The target is thiamine-phosphate synthase from bacteria, an enzyme of vitamin B1 synthesis.

Target sequence: MKYEKQKVDYSLYLVTDRALSLGRSNLEVIKAAVSGGVTLVQLREKEASTQEFYREGLKIKDYLEAAHIPLIINDRIDIALALGADGVHLGQEDMPVDVARKILGPHKIIGASAFTRDGAVAAESMGADYLGLSPIFVTTTKPELAAEIGIQGISSLKRAVKIPIVGIGSMNQSNAYEAVKMGLDGVAVVSAICSQEDPKAAAQALKEEVLRAKKKLR

Starting binder, a 65-residue minibinder: SLAERLRERFSPKELEAIAEAYGRSPGKKRMSPEEFGENLRSLLEAGVSAEEIIDFVERIKEAIQ

Structure prediction before any mutation:
Amino acid sequence: MKYEKQKVDYSLYLVTDRALSLGRSNLEVIKAAVSGGVTLVQLREKEASTQEFYREGLKIKDYLEAAHIPLIINDRIDIALALGADGVHLGQEDMPVDVARKILGPHKIIGASAFTRDGAVAAESMGADYLGLSPIFVTTTKPELAAEIGIQGISSLKRAVKIPIVGIGSMNQSNAYEAVKMGLDGVAVVSAICSQEDPKAAAQALKEEVLRAKKKLR
Amino acid sequence: SLAERLRERFSPKELEAIAEAYGRSPGKKRMSPEEFGENLRSLLEAGVSAEEIIDFVERIKEAIQ
């Protein structure tokens, strides 16, 4: 099923990690998290074979289509195309955004990681539909970039680009509200859902914080 | 075979360029044509049609021209 990419809800973005899932499959975690209010899912597999990744992706895609949740594939454009996934997320060492746009066409979602203001602007101009930033990591470990792309730089960056910005990296209940209040369109989480005994409840709590922050911005 | 169909449609030089464009993956190595081919074969074994795989390879070729 095709999504209108302009209408994607980035509020609570689950990124899977099999090793951090307490022995559960990604599909088990995804089902619980979607029941709790996840709005977007990225399937990320670091150790699976191509065959294993594709077969897992088929099951996850079937579930997410029925739930009306977009499926994003990390890195593997070939698998995203083979699955008919809704899009991809690309890091700095992955295929350039403009090349990926040509391969995927105008309707697929392309997310891009950004590590500088100029990189964020460039990714948008190359055809990215959303940006992933690591404002918690930058604020605590890279003081030279904190004003630019850390927590305190989010509002300025939102004025520099028009596409949605999600925060990733150590995002959790203790920092999601502040990050979204500063202007993030959503939060991407891994262990804050995947590593919880009750991923549904964890997703509910995170979603509530994000929505509370978005109400303050109105 | 998938390998024969690819060699009929693409020159060795084209396949090398396609593999390099695709293979900018984490871990710093450019993907060899052999690694790229193995990746595509794994998709075929998983149930992806040869036609879909060839279309993907064609899309990369067109995107890097």

Structures and verdicts alike are computed, not measured: each call on binding rests on how well the predicted interface scores.

If we swap in the N39Y mutant, does the binder hold onto the target any differently from the starting design, which serves as the first template?

Prediction: Yes, it loses hold, and by a wide margin. N39 sits on the binder's helix 3, where its side chain hydrogen-bonds to the target's T50. With tyrosine there, the model no longer settles on a dependable arrangement of the two proteins, so no new contacts can be read. Tyrosine is much larger than asparagine, and the likely reason is that this spot has no room for the ring. The template stays as it was.

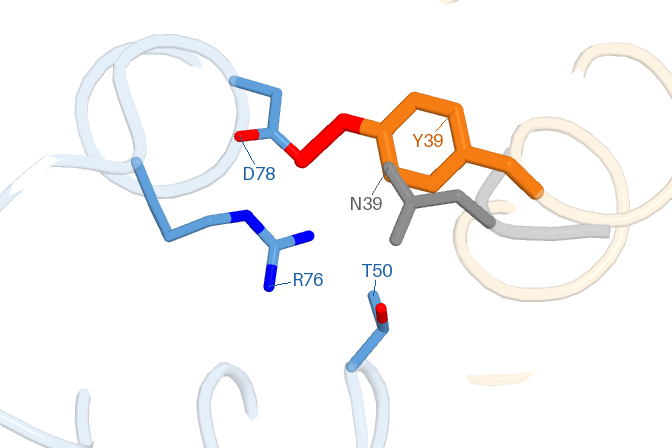
Close-up of N39Y, with the old side chain in gray, the new one in orange and the target's T50, R76 and D78 in blue. Throughout, dashed lines are the polar contacts of just the one model drawn; only those that persist from model to model count as bonds in the text.

Does the L43V mutant represent an improvement in binding to the target?

Prediction: No, a regression, and a large one. L43, also on helix 3, packs against three target residues in the template: T50, Y54 and D78. The edit keeps the side chain greasy but makes it smaller, and the predicted complex becomes too uncertain to show what valine would touch. Valine probably fills too little of the space that leucine occupies. The edit is dropped.

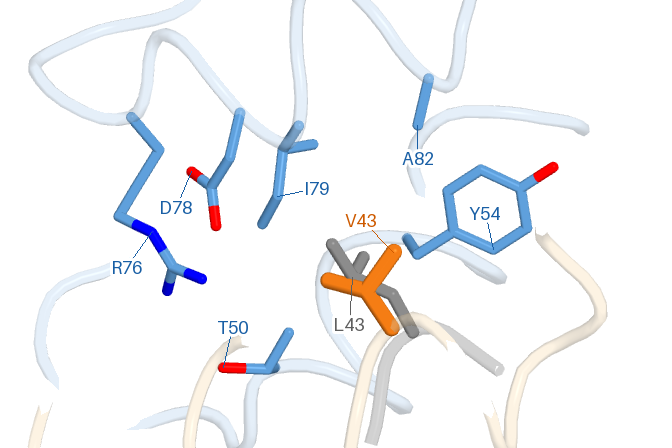
Close-up of L43V with the target's T50, Y54, R76, D78, I79 and A82.

I'd be very thankful if you could tell me whether the L43Y mutant loses or gains affinity relative to the template.

Prediction: It loses affinity, again by a large margin. The starting point is the same leucine, resting on the target's T50, Y54 and D78, but this time the side chain grows and gains a polar hydroxyl. Once more the model offers no trustworthy placement to read contacts from. Since a smaller and a larger replacement both fail here in prediction, the inference is that leucine's size suits this pocket closely. The template is unchanged.

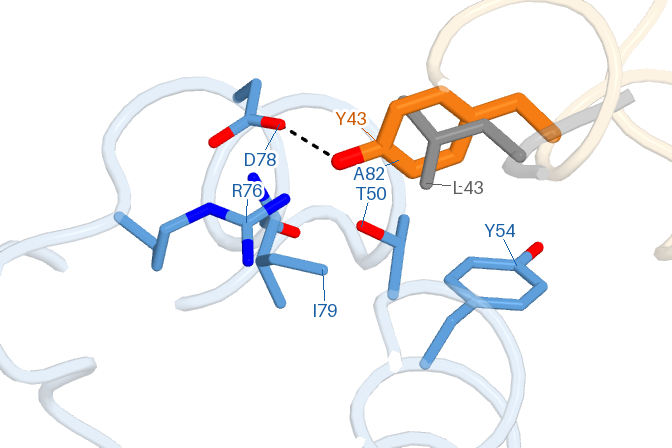
Close-up of L43Y with the target's T50, Y54, R76, D78, I79 and A82.

Relative to the template, would F56I be expected to raise or lower binding to the target?

Prediction: Neither; it would likely leave binding unchanged. F56 lies on helix 4 and packs on the target's I77, D78 and L81. Isoleucine gives up I77 but keeps D78 and L81, and it adds A82. Nearby, the binder's K28 now packs on the target's E93, and its R59 on L81. Both side chains are hydrophobic, which probably explains why one can stand in for the other. With no gain to show, the edit isn't carried forward.

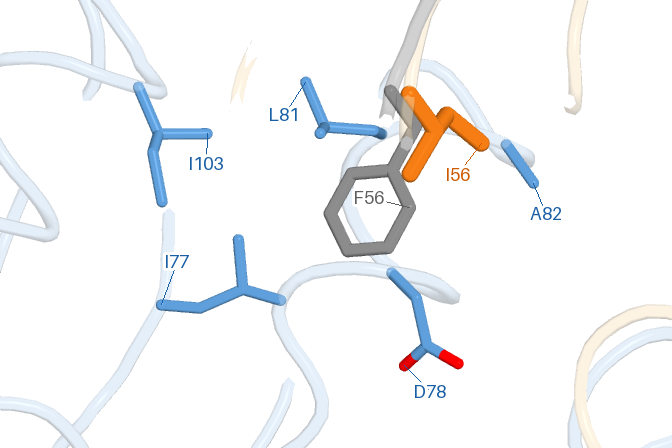
Close-up of F56I with the target's I77, D78, L81, A82 and I103.

If we introduced G27A, should we expect the binder to improve?

Prediction: No, expect a decline, a clear one though not among the most severe. G27 sits in the loop after helix 2 and makes only marginal contact with the target's E93; alanine makes no lasting contact at all. So little is lost at the interface that contacts hardly explain the result. One possible reason is that glycine, the most flexible residue, lets this loop take a shape that alanine resists. The glycine stays.

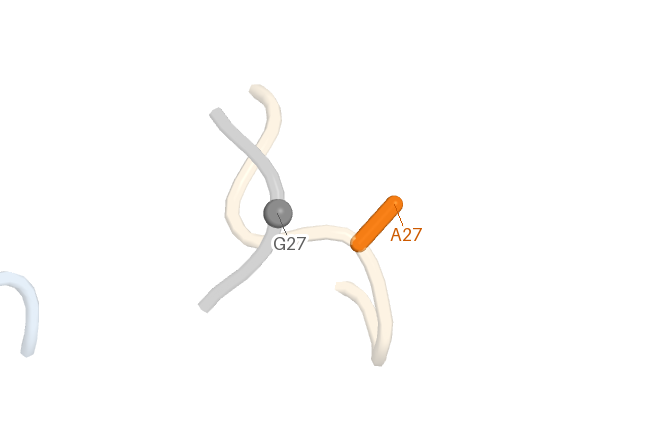
Close-up of G27A, where no target residue is close enough to be drawn.

If the S42A mutant were made, would it lose grip on the target?

Prediction: No, its grip stays the same. S42 is on helix 3 and packs on the target's T50, and alanine packs on T50 just as serine does. The edit removes a hydroxyl and little else. That hydroxyl forms no hydrogen bond to the target in the template, so its loss probably costs nothing. The template keeps its serine, since the swap brings no advantage.

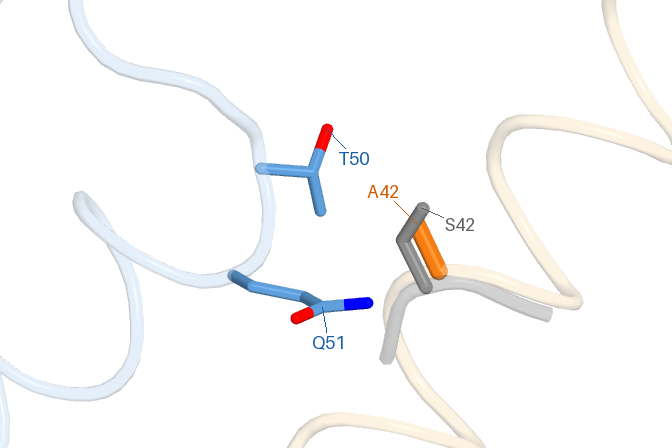
Close-up of S42A with the target's T50 and Q51.

If we swap in the A46K mutant, does the binder hold onto the target any differently?

Prediction: Yes, it loses hold, and badly. A46 is a small residue on helix 3, nestled against the target's Q51 and Y54. Lysine brings a long, positively charged chain to the same place, and the predicted complex loses its definition, leaving no new contacts to describe. The likely reason is size: a side chain this long has trouble fitting where alanine sits so close to the target. The edit is rejected.

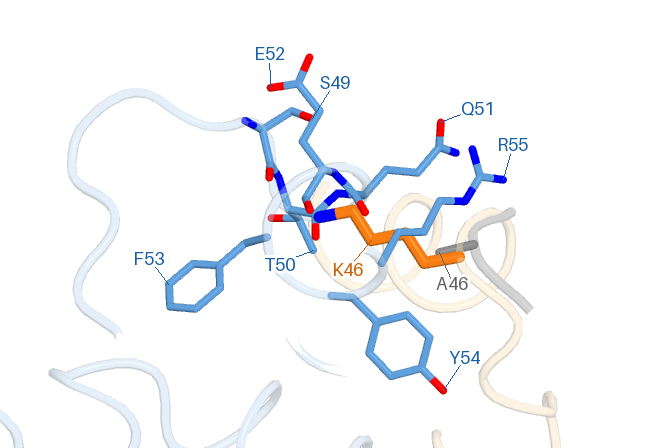
Close-up of A46K, the mutant laid onto the earlier design's pose, with the target's S49, T50, Q51, E52, F53, Y54 and R55.

Does the Y22K mutant represent an improvement in binding to the target?

Prediction: No, a regression, plain but short of the largest losses. Y22, on helix 2, does several jobs in the template: it hydrogen-bonds to the target's R76 and D78 and also packs on D78. With lysine, the model gives no reliable view of what replaces those contacts. Lysine has no aromatic ring, so the packing that tyrosine supplies is probably what is missed. Tyrosine remains in the template.

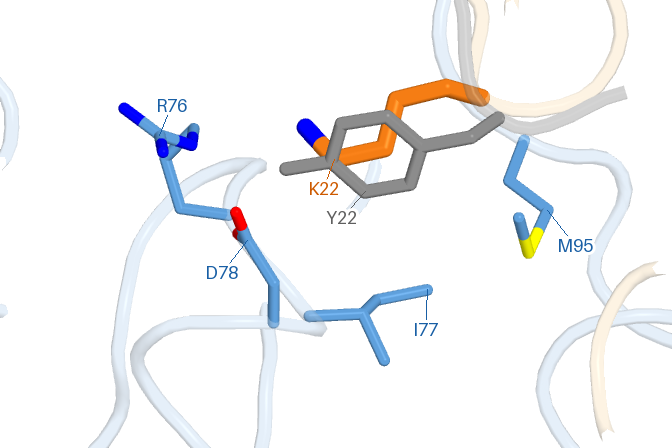
Close-up of Y22K with the target's R76, I77, D78 and M95.

I'd be very thankful if you could tell me whether the V48W mutant loses or gains affinity relative to the template.

Prediction: It loses affinity, and the predicted drop is large. V48 is in the loop that follows helix 3, packing on the target's Y54 and A82. Tryptophan, the bulkiest of the standard side chains, leaves the model without a dependable complex, so its contacts can't be read. The contact surface here is probably too close to admit such a large ring system. Valine is retained.

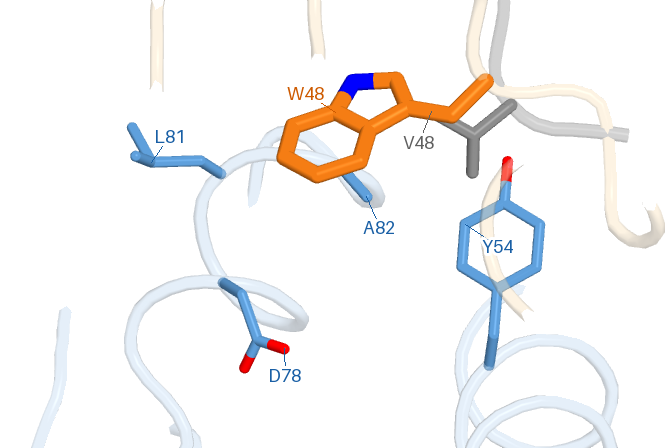
Close-up of V48W with the target's Y54, D78, L81 and A82.

Relative to the template, would R59Q be expected to raise or lower binding to the target?

Prediction: Lower it, most likely, and by a clear amount. R59 is on helix 4, where its side chain hydrogen-bonds to the backbone of the target's I103 and also packs on that residue. Glutamine still packs on I103, but the hydrogen bond is gone. Elsewhere, the binder's R24 picks up packing on the target's E93, which evidently doesn't make up the difference. Glutamine is shorter than arginine, so it may simply not reach as well. The arginine stays.

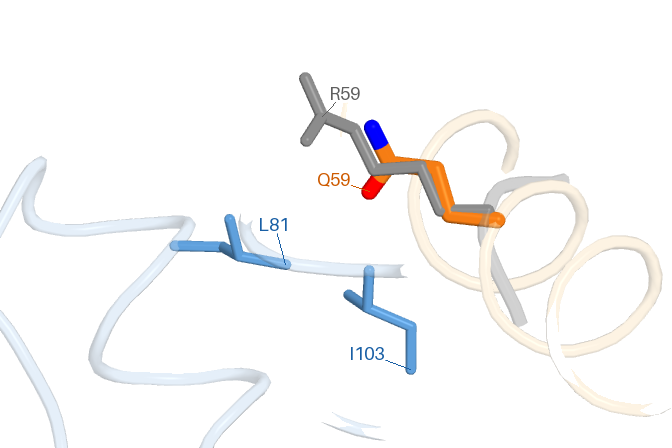
Close-up of R59Q with the target's L81 and I103.

If we introduced Y22R, should we expect the binder to improve?

Prediction: No, expect a decline, again a plain one. The tyrosine's contacts with the target's R76 and D78 give way to a salt bridge between the new arginine and the target's D75. That sounds like a fair trade, but the arginine also lies close to R76, and two positive charges repel. This repulsion, along with the loss of the aromatic ring, probably outweighs the new salt bridge. The template still carries Y22.

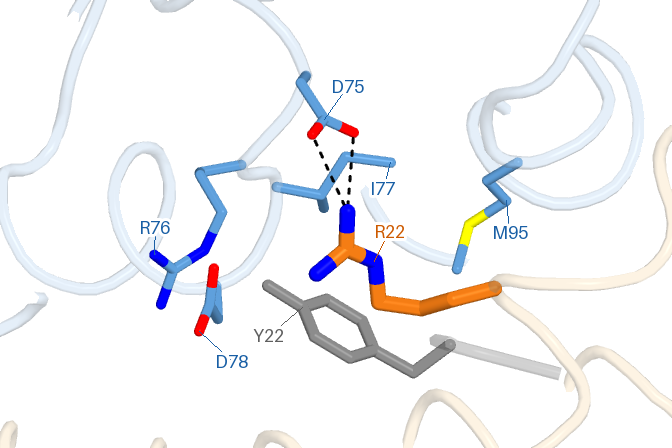
Close-up of Y22R with the target's D75, R76, I77, D78 and M95.

If the F36Q mutant were made, would it lose grip on the target?

Prediction: No, its grip would tighten. F36 is on helix 3 and has no lasting contact with the target, and neither does the glutamine that replaces it. Other binder residues even lose contacts: Y22 its hydrogen bond to the target's R76, L43 its packing on D78, and E45 the hydrogen bond from its backbone to R55. The contacts therefore don't explain the gain, and its cause remains open. F36Q is carried forward, and the template now includes it.

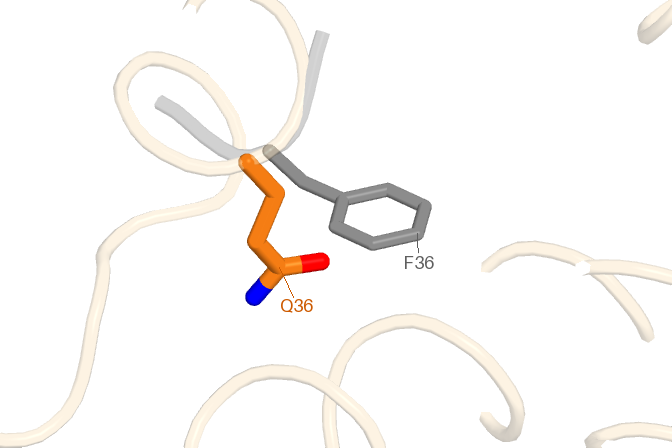
Close-up of F36Q, where no target residue is close enough to be drawn.

If we swap in the P26F mutant, does the binder hold onto the target any differently?

Prediction: Yes, it holds on better. P26, on helix 2, only grazes the target's D75 and D94. Phenylalanine packs on the target's R76, and two binder neighbors join in: S25 also packs on R76, and R24 packs on D94. On helix 3, N39 loses its hydrogen bond to T50 and L43 its packing on Y54. The larger, aromatic side chain probably helps by covering more of the target's surface at R76. The template now carries F36Q/P26F.

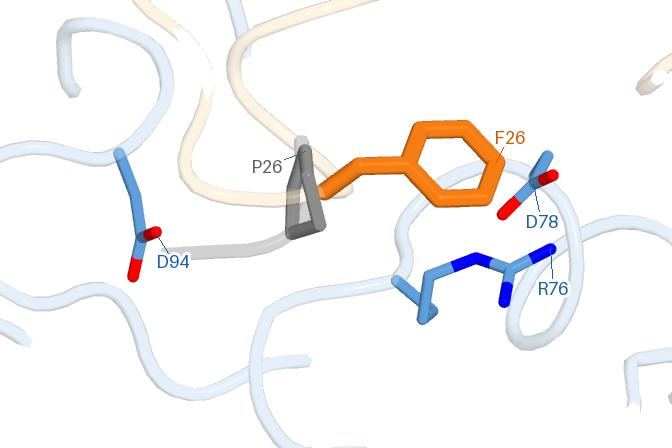
Close-up of P26F with the target's R76, D78 and D94.

Does the A46L mutant represent an improvement in binding to the target?

Prediction: No, a regression, and a large one, even though the contacts look richer. Leucine keeps the alanine's packing on the target's Q51 and Y54 and adds R55. N39 regains its hydrogen bond to T50, G27 gains one from its backbone to D94, and F56 reaches I103. Against that, R24 loses its packing on D94 and M95, and S25 its packing on R76. Leucine is uncharged, so charge can't be the whole problem at this position; as with lysine, extra bulk is the likelier fault. The template stays F36Q/P26F.

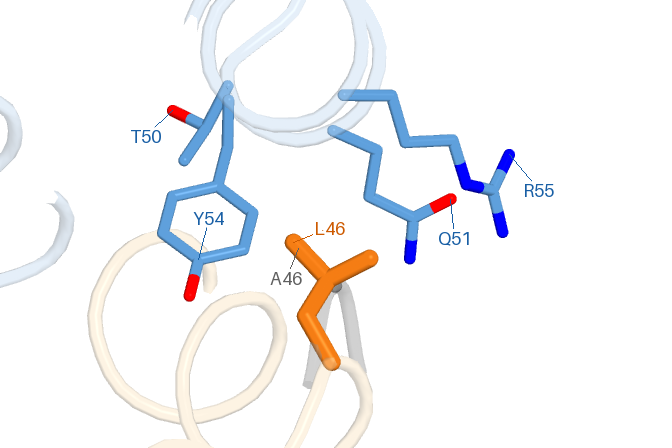
Close-up of A46L with the target's T50, Q51, Y54 and R55.

I'd be very thankful if you could tell me whether the A21I mutant loses or gains affinity relative to the template.

Prediction: It gains affinity. A21 is on helix 2 and, in the template, comes only marginally within reach of the target's M95. Isoleucine packs on M95 properly. Both side chains are hydrophobic, and the larger one probably buries more surface between the two proteins. The edit is carried forward.

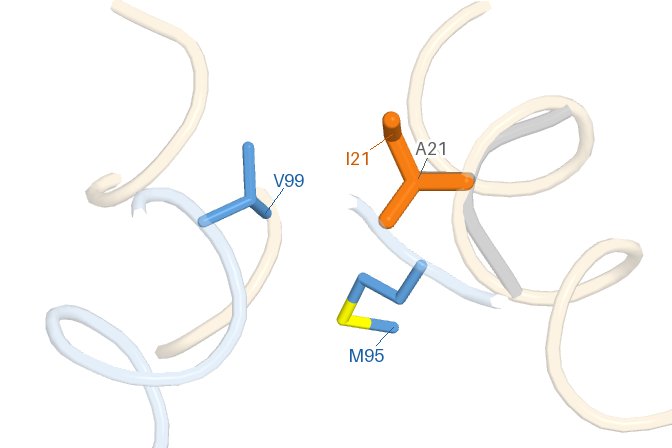
Close-up of A21I with the target's M95 and V99.

The best design overall is therefore the starting binder with A21I/P26F/F36Q, and it is predicted to bind far better than the start.

Final binder: SLAERLRERFSPKELEAIAEIYGRSFGKKRMSPEEQGENLRSLLEAGVSAEEIIDFVERIKEAIQ

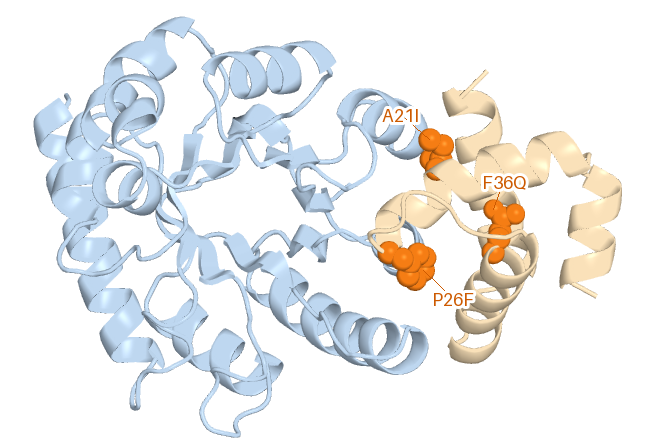
The whole final complex, with the target in pale blue, the binder in pale orange and the side chains that differ from the start shown as orange spheres.

What does this target want from a binder?

Prediction: The computed results favor a close-fitting helix 3, with side chains of the right size against the target's T50, Q51 and Y54. Position 43 favors leucine over both valine and tyrosine. Position 46 favors a small alanine, and the loop at 48 favors valine over tryptophan. Position 39 does better with asparagine than tyrosine, though its hydrogen bond to T50 seems dispensable, being absent from the final design.

Helix 2 favors larger hydrophobic side chains at two places: isoleucine at 21, against the target's M95, and phenylalanine at 26, against R76. Between them, tyrosine at 22 is preferred for its packing and hydrogen bond to D78; lysine and arginine both do worse there.

On helix 4, arginine at 59 is favored for its hydrogen bond to the backbone of I103, while 56 accepts phenylalanine or isoleucine against the target's D78 and L81. Position 42 is equally tolerant of serine or alanine.

Two preferences come without a clear contact to explain them: glycine at 27 and glutamine at 36. The main things to avoid are added bulk at 39, 46 and 48, and a positive charge in place of Y22. A46L adds a caution: more contacts don't guarantee a better predicted binder.